A nanobody against a Bacteroidota SAM-dependent methyltransferase

The nanobody covers a surface of this Bacteroidota SAM-dependent methyltransferase made mostly of loops and short helical stretches, where nonpolar side chains lie among polar and charged ones. All structures here are computed, and every change in binding is a prediction rather than a measurement.

Target sequence: MIELNKDYWSSKYIESNIGWDVGKITTPLKTYFDQLTDKTIRILVPGCGNGYEAEYLHNLGFDVTVVDLSEYPLANLKERCPSFSSKNLIQGDFFTFDGLFDLIIEQTFFSALNPNLRDSYVKQMHNLLAPGGKLVGLLFNIDLFEDHPPFGGNLELYKPIFQPYFSFNVFKEAYNSIEPRKGNELFLSLVKKPEVNI

Starting nanobody: QLQLVESGGGLVQPGGSLRLSCEASGFTFSENAMGWYRQAPGKQRELVAFIAGITFDSYADSVKGRFTISRDNAKNTVYLQMNSLRPEDTAIYYCATSSSWFFLFLGKGLYWGKGTPVTVSS

The two are predicted to dock like this:
Amino acid sequence: MIELNKDYWSSKYIESNIGWDVGKITTPLKTYFDQLTDKTIRILVPGCGNGYEAEYLHNLGFDVTVVDLSEYPLANLKERCPSFSSKNLIQGDFFTFDGLFDLIIEQTFFSALNPNLRDSYVKQMHNLLAPGGKLVGLLFNIDLFEDHPPFGGNLELYKPIFQPYFSFNVFKEAYNSIEPRKGNELFLSLVKKPEVNI
Amino acid sequence: QLQLVESGGGLVQPGGSLRLSCEASGFTFSENAMGWYRQAPGKQRELVAFIAGITFDSYADSVKGRFTISRDNAKNTVYLQMNSLRPEDTAIYYCATSSSWFFLFLGKGLYWGKGTPVTVSS
Repeated sequence: MIELNKDYWSSKYIESNIGWDVGKITTPLKTYFDQLTDKTIRILVPGCGNGYEAEYLHNLGFDVTVVDLSEYPLANLKERCPSFSSKNLIQGDFFTFDGLFDLIIEQTFFSALNPNLRDSYVKQMHNLLAPGGKLVGLLFNIDLFEDHPPFGGNLELYKPIFQPYFSFNVFKEAYNSIEPRKGNELFLSLVKKPEVNI
Repeated sequence: QLQLVESGGGLVQPGGSLRLSCEASGFTFSENAMGWYRQAPGKQRELVAFIAGITFDSYADSVKGRFTISRDNAKNTVYLQMNSLRPEDTAIYYCATSSSWFFLFLGKGLYWGKGTPVTVSS
């Protein structure tokens, strides 16, 4: 498997090879964000890509931090949204990133990671969340590729990975996916469990 | 009118090479995903390779390392370079397109060419 590092992901943005990028916020997440009323919550969007979800949340008045291995999608976001604070645009490794958030948004980051990092991903999401914090987003509900991203899966595969760390408020097929994704996405709203005995 | 015209098929010995071409018209070529499917006698049509954008490509496990998909947007043409051919690669090869690589991957709602036969035999 090709190493999925900073150089790999930067090359995808330079070459405009971003087949997972729909060019705008996705309907399931827009619908969820429109229901949020507490503007004081701290939101993280890791592996944000071009940052359409982060831009949308910022324009709604939320406190949003983004982290991405590649500088290019962060620069794209800043160009579209000059008012987005530079201190909240973090180029770095999600797995060593430090912070505390009330809400973390997942879209196309989980599927961009080598599957052998999935346990570490869930543990880091748990570590970055305050008590009662939530992980909300979309995962693919279809087998995709084994040797390059996007990597896929299904609820049966995901559930054992998340369950030690999260209570499942919602973890089911998304009802309002964009047309290419219809029937092939899970919407998740997971609540941080207290520290686990493992 | 959307049209896909394949060429480059034929008879080749095992270990040989062929290059398939598919010339497209009637849609915005650079905005569509392009792919190659194949259908062996008595088998279901299966995805061989696709390309979306300039460099997002993917291959069936049975052809990885032997086949290469590429595209030339100036010529509205997608190619399949097939090396180290085996008898099991014998099939009719179809060019296909969709506005979404995801539909192309799923085999859903595709536009198809007429196909070009490839026979790998000693």

Residues are numbered sequentially along each chain, without an antibody scheme. In the starting model, the binder's CDR3 lays W101, F102, F103 and F105 across a patch that includes target L144, F145, P150 and P180. CDR2 also meets F145 and forms hydrogen bonds to target E15, N17 and H148, while K64 in the binder's framework makes a salt bridge to target D147. Each step mutates the baseline, meaning the best nanobody so far.

Step 1 combines D57M, S58G and F105V. Binder D57 grazes target H148, S58 hydrogen-bonds to that histidine and rests on target F145, and F105 covers target L144 and F145. The variant ranks far lower, and no reliable pose emerges. Lost coverage of F145 is a plausible cause, though the mutations cannot be judged separately.

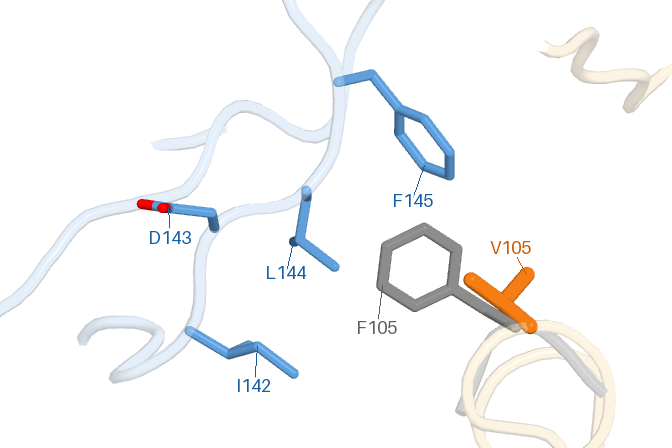
F105V is laid onto the baseline pose near target I142, D143, L144 and F145, with the old side chain gray, the new one orange and target residues blue. In every panel, a dashed line is a polar contact in that particular model; the text follows the consensus of the predictions, so the two can differ.

Step 2 makes F50N and F56Y in CDR2, where F50 lies against target F145, and F56 against target P150 with a backbone hydrogen bond to target N17. Predicted binding is greatly reduced, and the new contacts are uncertain. Both mutations add polarity, which may suit these nonpolar partners poorly.

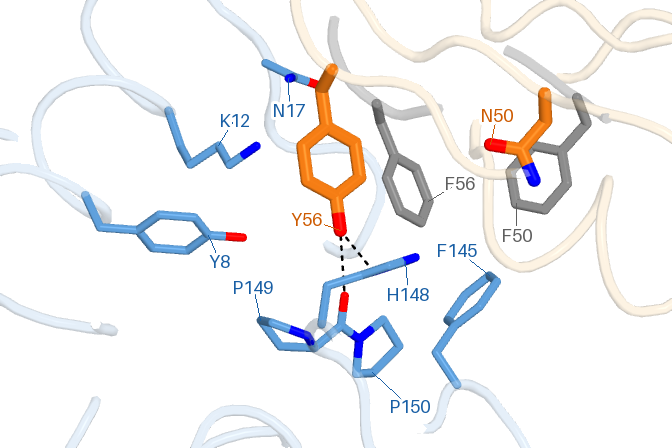
F56Y and F50N are shown with target residues including N17, F145 and P150.

Step 3 pairs A52D with W101R. Binder A52 lightly contacts target N17, while W101 meets target G19, F145 and P150 and hydrogen-bonds to the G19 backbone. The calculation strongly disfavors the pair and cannot place the binder with confidence. Bringing charges here while removing a broad aromatic ring is probably costly.

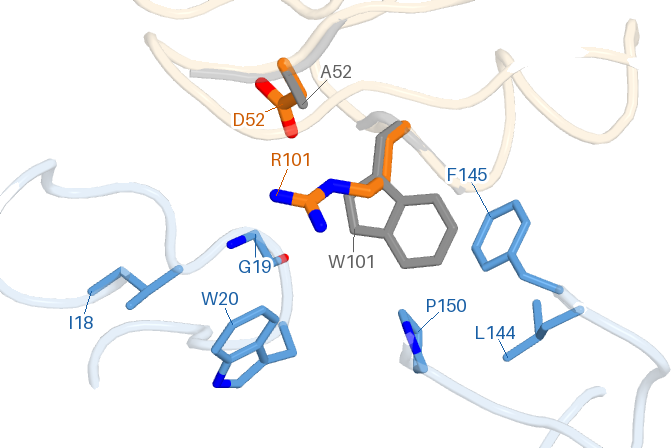
W101R and A52D are overlaid on the baseline pose beside target G19, W20, F145 and P150.

Step 4 introduces F102L and F103Y in CDR3. F102 sits among target F140, I142, L144, P180, R181 and N184, and F103 lies on target E179 and P180. The variant ranks higher and becomes the baseline. L102 retains only R181, while Y103 keeps its contacts and adds a hydrogen bond to the E179 backbone. Elsewhere, binder A52 gains target G19 as W101 loses it, and binder L106 reaches target I142. The new bond or this resettling may offset the smaller leucine.

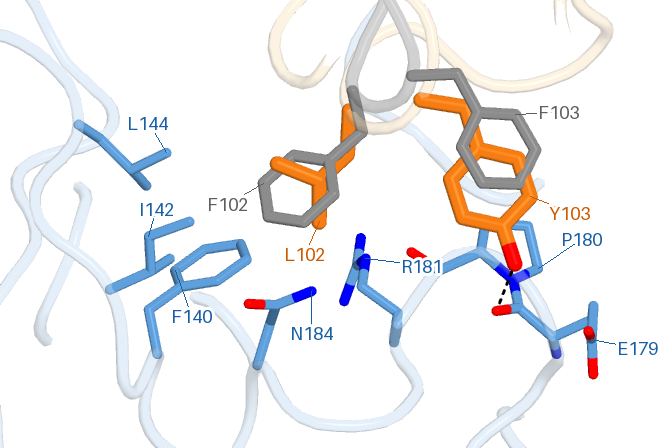
F102L and F103Y appear among target F140, I142, L144, E179, P180, R181 and N184.

Step 5 is G53Y alone, at a CDR2 glycine that skims target G19. Predicted affinity decreases sharply, with no dependable pose. The loop may lack room for a ring, or need a backbone shape that glycine adopts most easily.

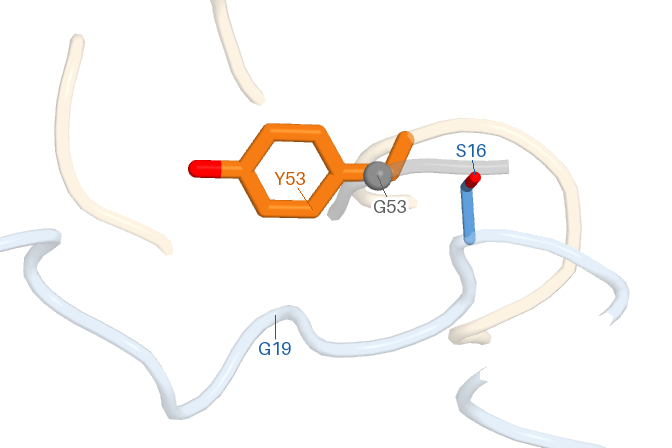
G53Y is drawn with target S16 and G19.

Step 6 makes F56S, D57Y and Y103F. In this baseline, binder F56 contacts target G19, W20, F145 and P150, D57 brushes target H148, and Y103 holds target E179 and P180. The set is predicted to be very harmful and leaves the pose unresolved. Serine cannot fill the space of the F56 ring, which is one likely contributor.

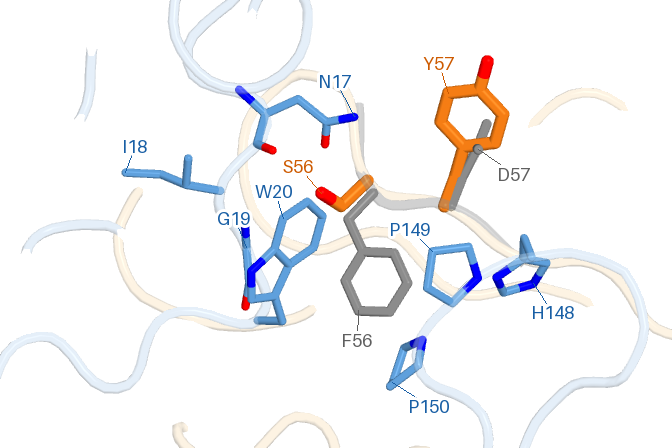
F56S and D57Y are placed on the baseline pose near target G19, W20, H148 and P150.

Step 7 changes CDR3 with S100K, Y103L and F105D. S100 touches target P180, Y103 target E179 and P180, and F105 target L144 and F145. This design ranks far lower and has no trustworthy placement. Aspartate is probably a poor partner for the nonpolar patch, and lysine may be repelled by target R181.

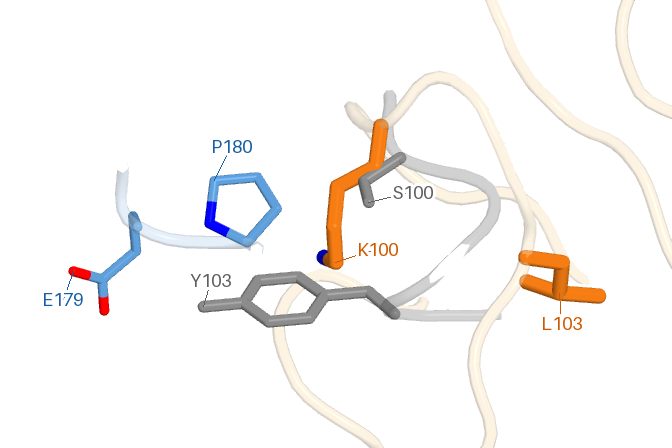
S100K and Y103L are superimposed on the baseline pose by target E179 and P180.

Step 8 combines A52I, G53F and Y103F. Binder A52 rests on target G19, G53 just reaches it, and Y103 bonds to the target E179 backbone. Predicted binding is much reduced, and contacts cannot be assigned. Crowding near G19 would agree with step 5, although the tyrosine hydroxyl is also lost.

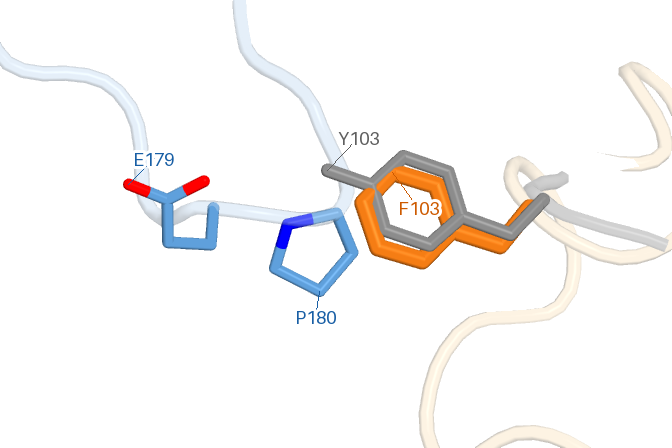
Y103F is shown beside target E179 and P180.

Step 9 tries F50L and D57T, replacing the binder's ring on target F145 and its marginal contact with target H148. The pair is strongly disfavored by the calculation, which settles on no clear pose. Together with step 2, this suggests that position 50 needs an aromatic ring, but D57T could also be responsible.

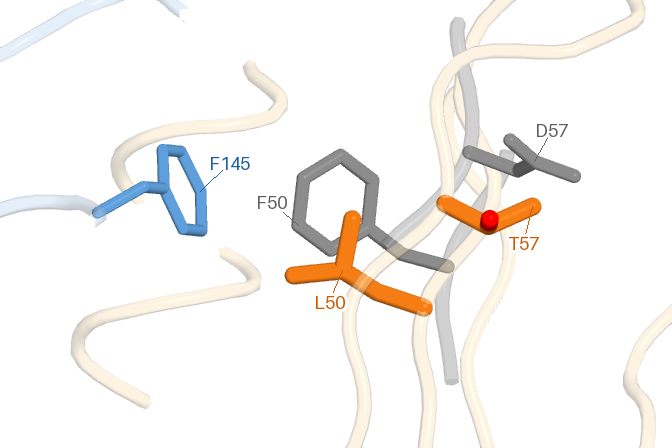
D57T and F50L are drawn with target F145.

Step 10 makes G53F, Y103F and F105P. The old residues lie, respectively, at the edge of target G19, on target E179 and P180, and on target L144 and F145. Predicted affinity decreases greatly, and the geometry is uncertain. Besides the added bulk at position 53, proline removes a ring and may distort CDR3.

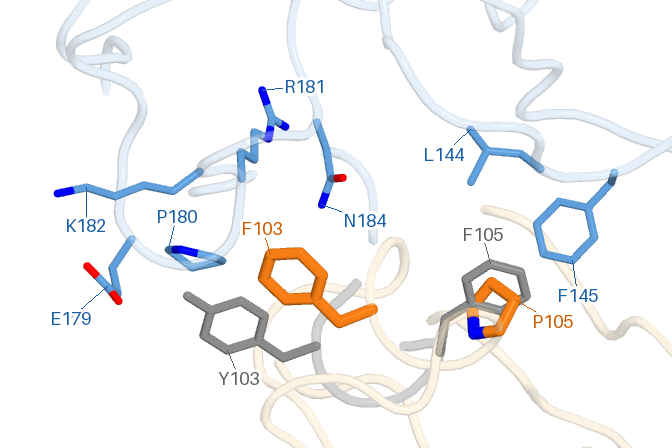
Y103F and F105P appear with target residues including L144, F145, E179 and P180.

Step 11 brings together T55G, S99D and F105V. Binder T55 loosely borders target K12, E15 and N17, S99 has no consistent partner, and F105 covers target L144 and F145. The result ranks far below the baseline, without a reliable pose. As in step 1, valine may be too short for that patch.

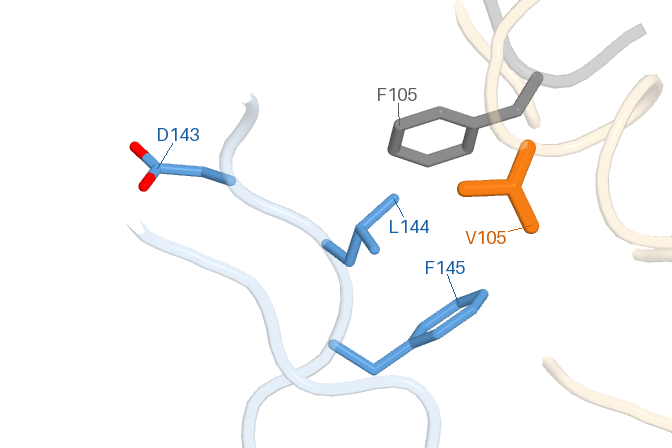
F105V is shown near target D143, L144 and F145.

Step 12 is S100D alone, at the CDR3 serine resting on target P180. Predicted binding is improved, and the mutation joins the baseline. D100 keeps the proline contact and adds a salt bridge to target R181. Charge pairing at the edge of the nonpolar patch is the likely reason.

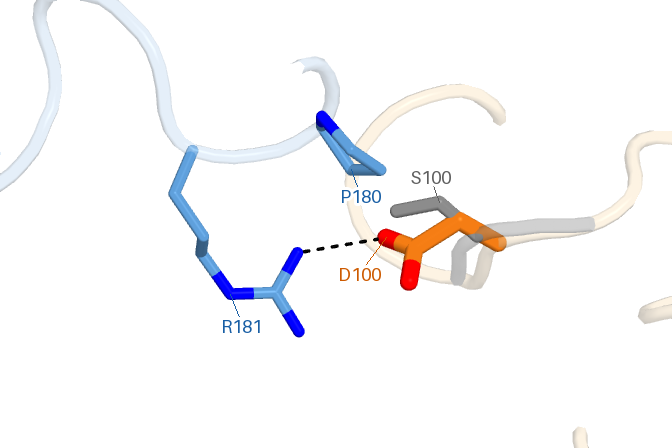
S100D is drawn beside target P180 and R181.

Step 13 tests G53V, where the glycine now grazes target N17 and G19. It is predicted to be very harmful. V53 finds no lasting contact, binder I54 picks up target S16, and binder T55 loses target E15. Even a modest side chain appears to displace CDR2.

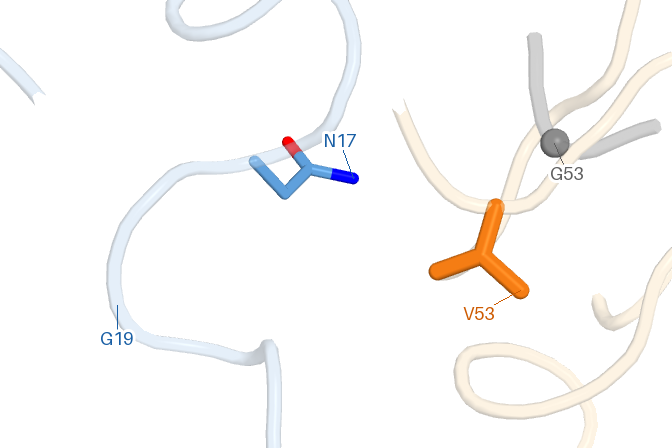
G53V appears with target N17 and G19.

Step 14 combines F50M, T55E and W101L. Binder F50 meets target F145, T55 touches target E15 and has a backbone hydrogen bond to target K12, and W101 spans target W20, F140, L144, F145 and P150. The calculation heavily disfavors the variant and gives no firm pose. Aliphatic side chains may be poor substitutes for the flat rings around F145.

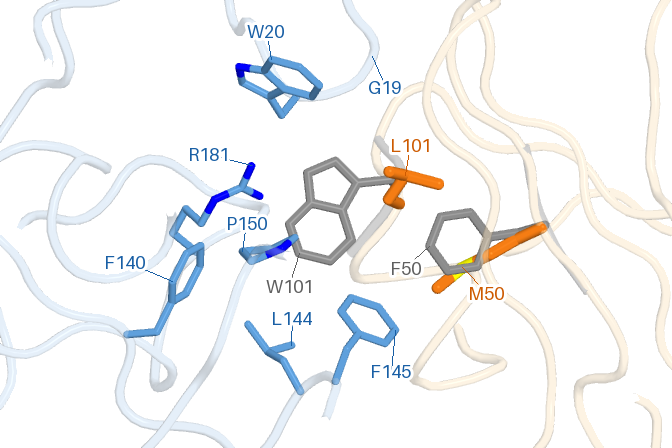
W101L and F50M are laid onto the baseline pose among target W20, F140, L144, F145 and P150.

Step 15 makes I54N, L102F and Y103F. Binder I54 leans on target N17, L102 on target R181, and Y103 on target E179 and P180, with its hydrogen bond. Predicted affinity increases, making this the baseline. N54 only brushes target E15 and N17, F102 regains its broad starting contacts, and F103 stays in place without the hydrogen bond. Binder F56, W101 and L106 lose target F145, L144 and I142, respectively. Fuller packing or a polar residue at position 54 may help, but the contacts do not explain why both step 4 and its reversal here are favored.

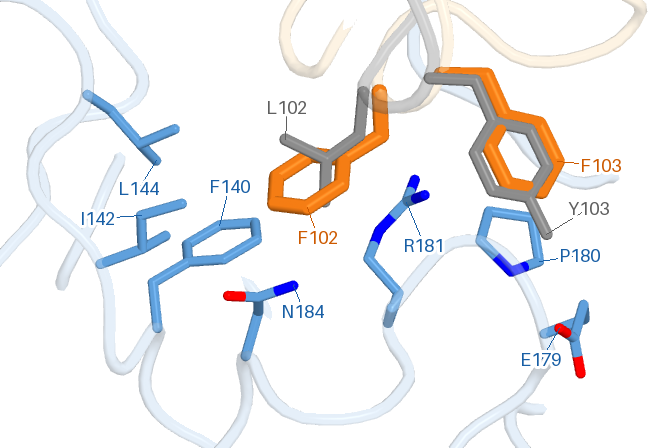
L102F and Y103F are shown among target F140, I142, L144, E179, P180, R181 and N184.

Step 16 is S58R alone, replacing the serine that touches target F145 and hydrogen-bonds to target H148. It ranks far lower, and the binder cannot be placed reliably. Arginine is probably too long for a site suited to a small hydroxyl group.

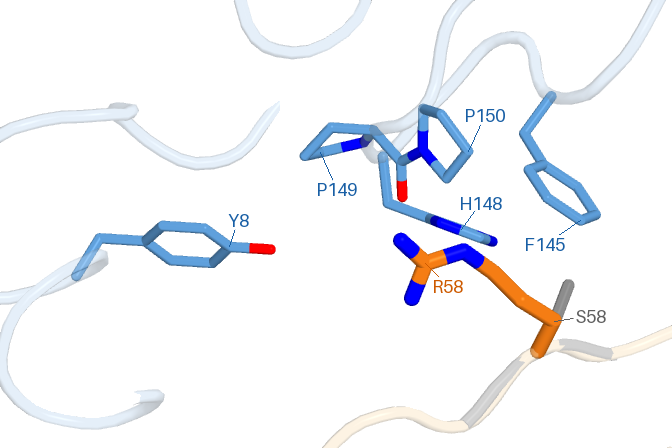
S58R is overlaid on the baseline pose near target F145, H148, P149 and P150.

Step 17 makes E31L, G53W and F105A. E31 in CDR1 has no stable partner, G53 skims target N17, I18 and G19, and F105 lies on target L144 and F145. Predicted binding is severely reduced, with no clear pose. Bulk at position 53 and loss of the F105 ring are both plausible causes.

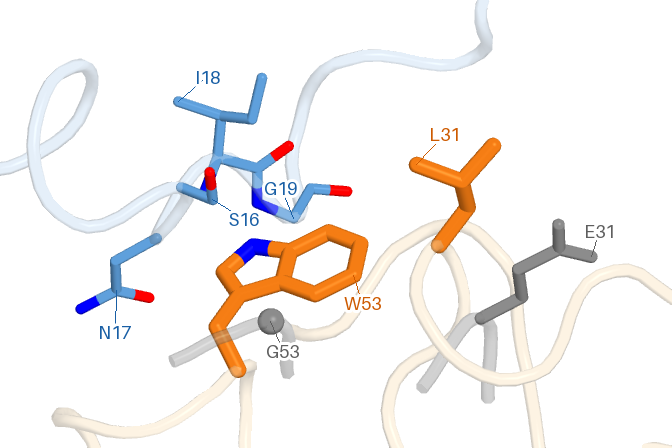
G53W and E31L are drawn with target S16, N17, I18 and G19.

The best design is the one from step 15. It differs from the start by I54N and S100D, ranks far higher, and has an interface predicted with moderate confidence.

Final nanobody: QLQLVESGGGLVQPGGSLRLSCEASGFTFSENAMGWYRQAPGKQRELVAFIAGNTFDSYADSVKGRFTISRDNAKNTVYLQMNSLRPEDTAIYYCATSSDWFFLFLGKGLYWGKGTPVTVSS

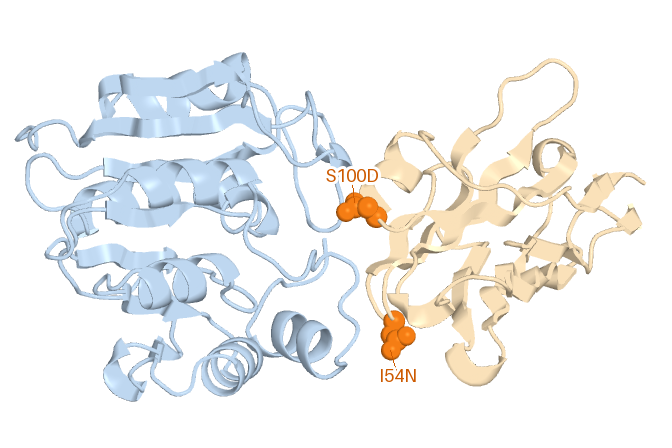
The final complex has the target in pale blue, the binder in pale orange, and side chains that differ from the start as orange spheres.

Against this target, the predictions favor an aromatic core of binder F50, F56, W101 and F105 around target L144, F145 and P150. Every variant replacing one of these ranks far lower, though always alongside other mutations. Binder positions 102 and 103 extend the nonpolar contact toward target P180 and R181, with either two phenylalanines or leucine and tyrosine favored depending on context.

Around that core, the predictions favor aspartate at binder position 100 to pair with target R181, serine at 58 to bond with target H148, and glycine at 53 beside target G19. They argue against adding bulk at 53, placing arginine at 58, or trading the core rings for smaller or charged side chains.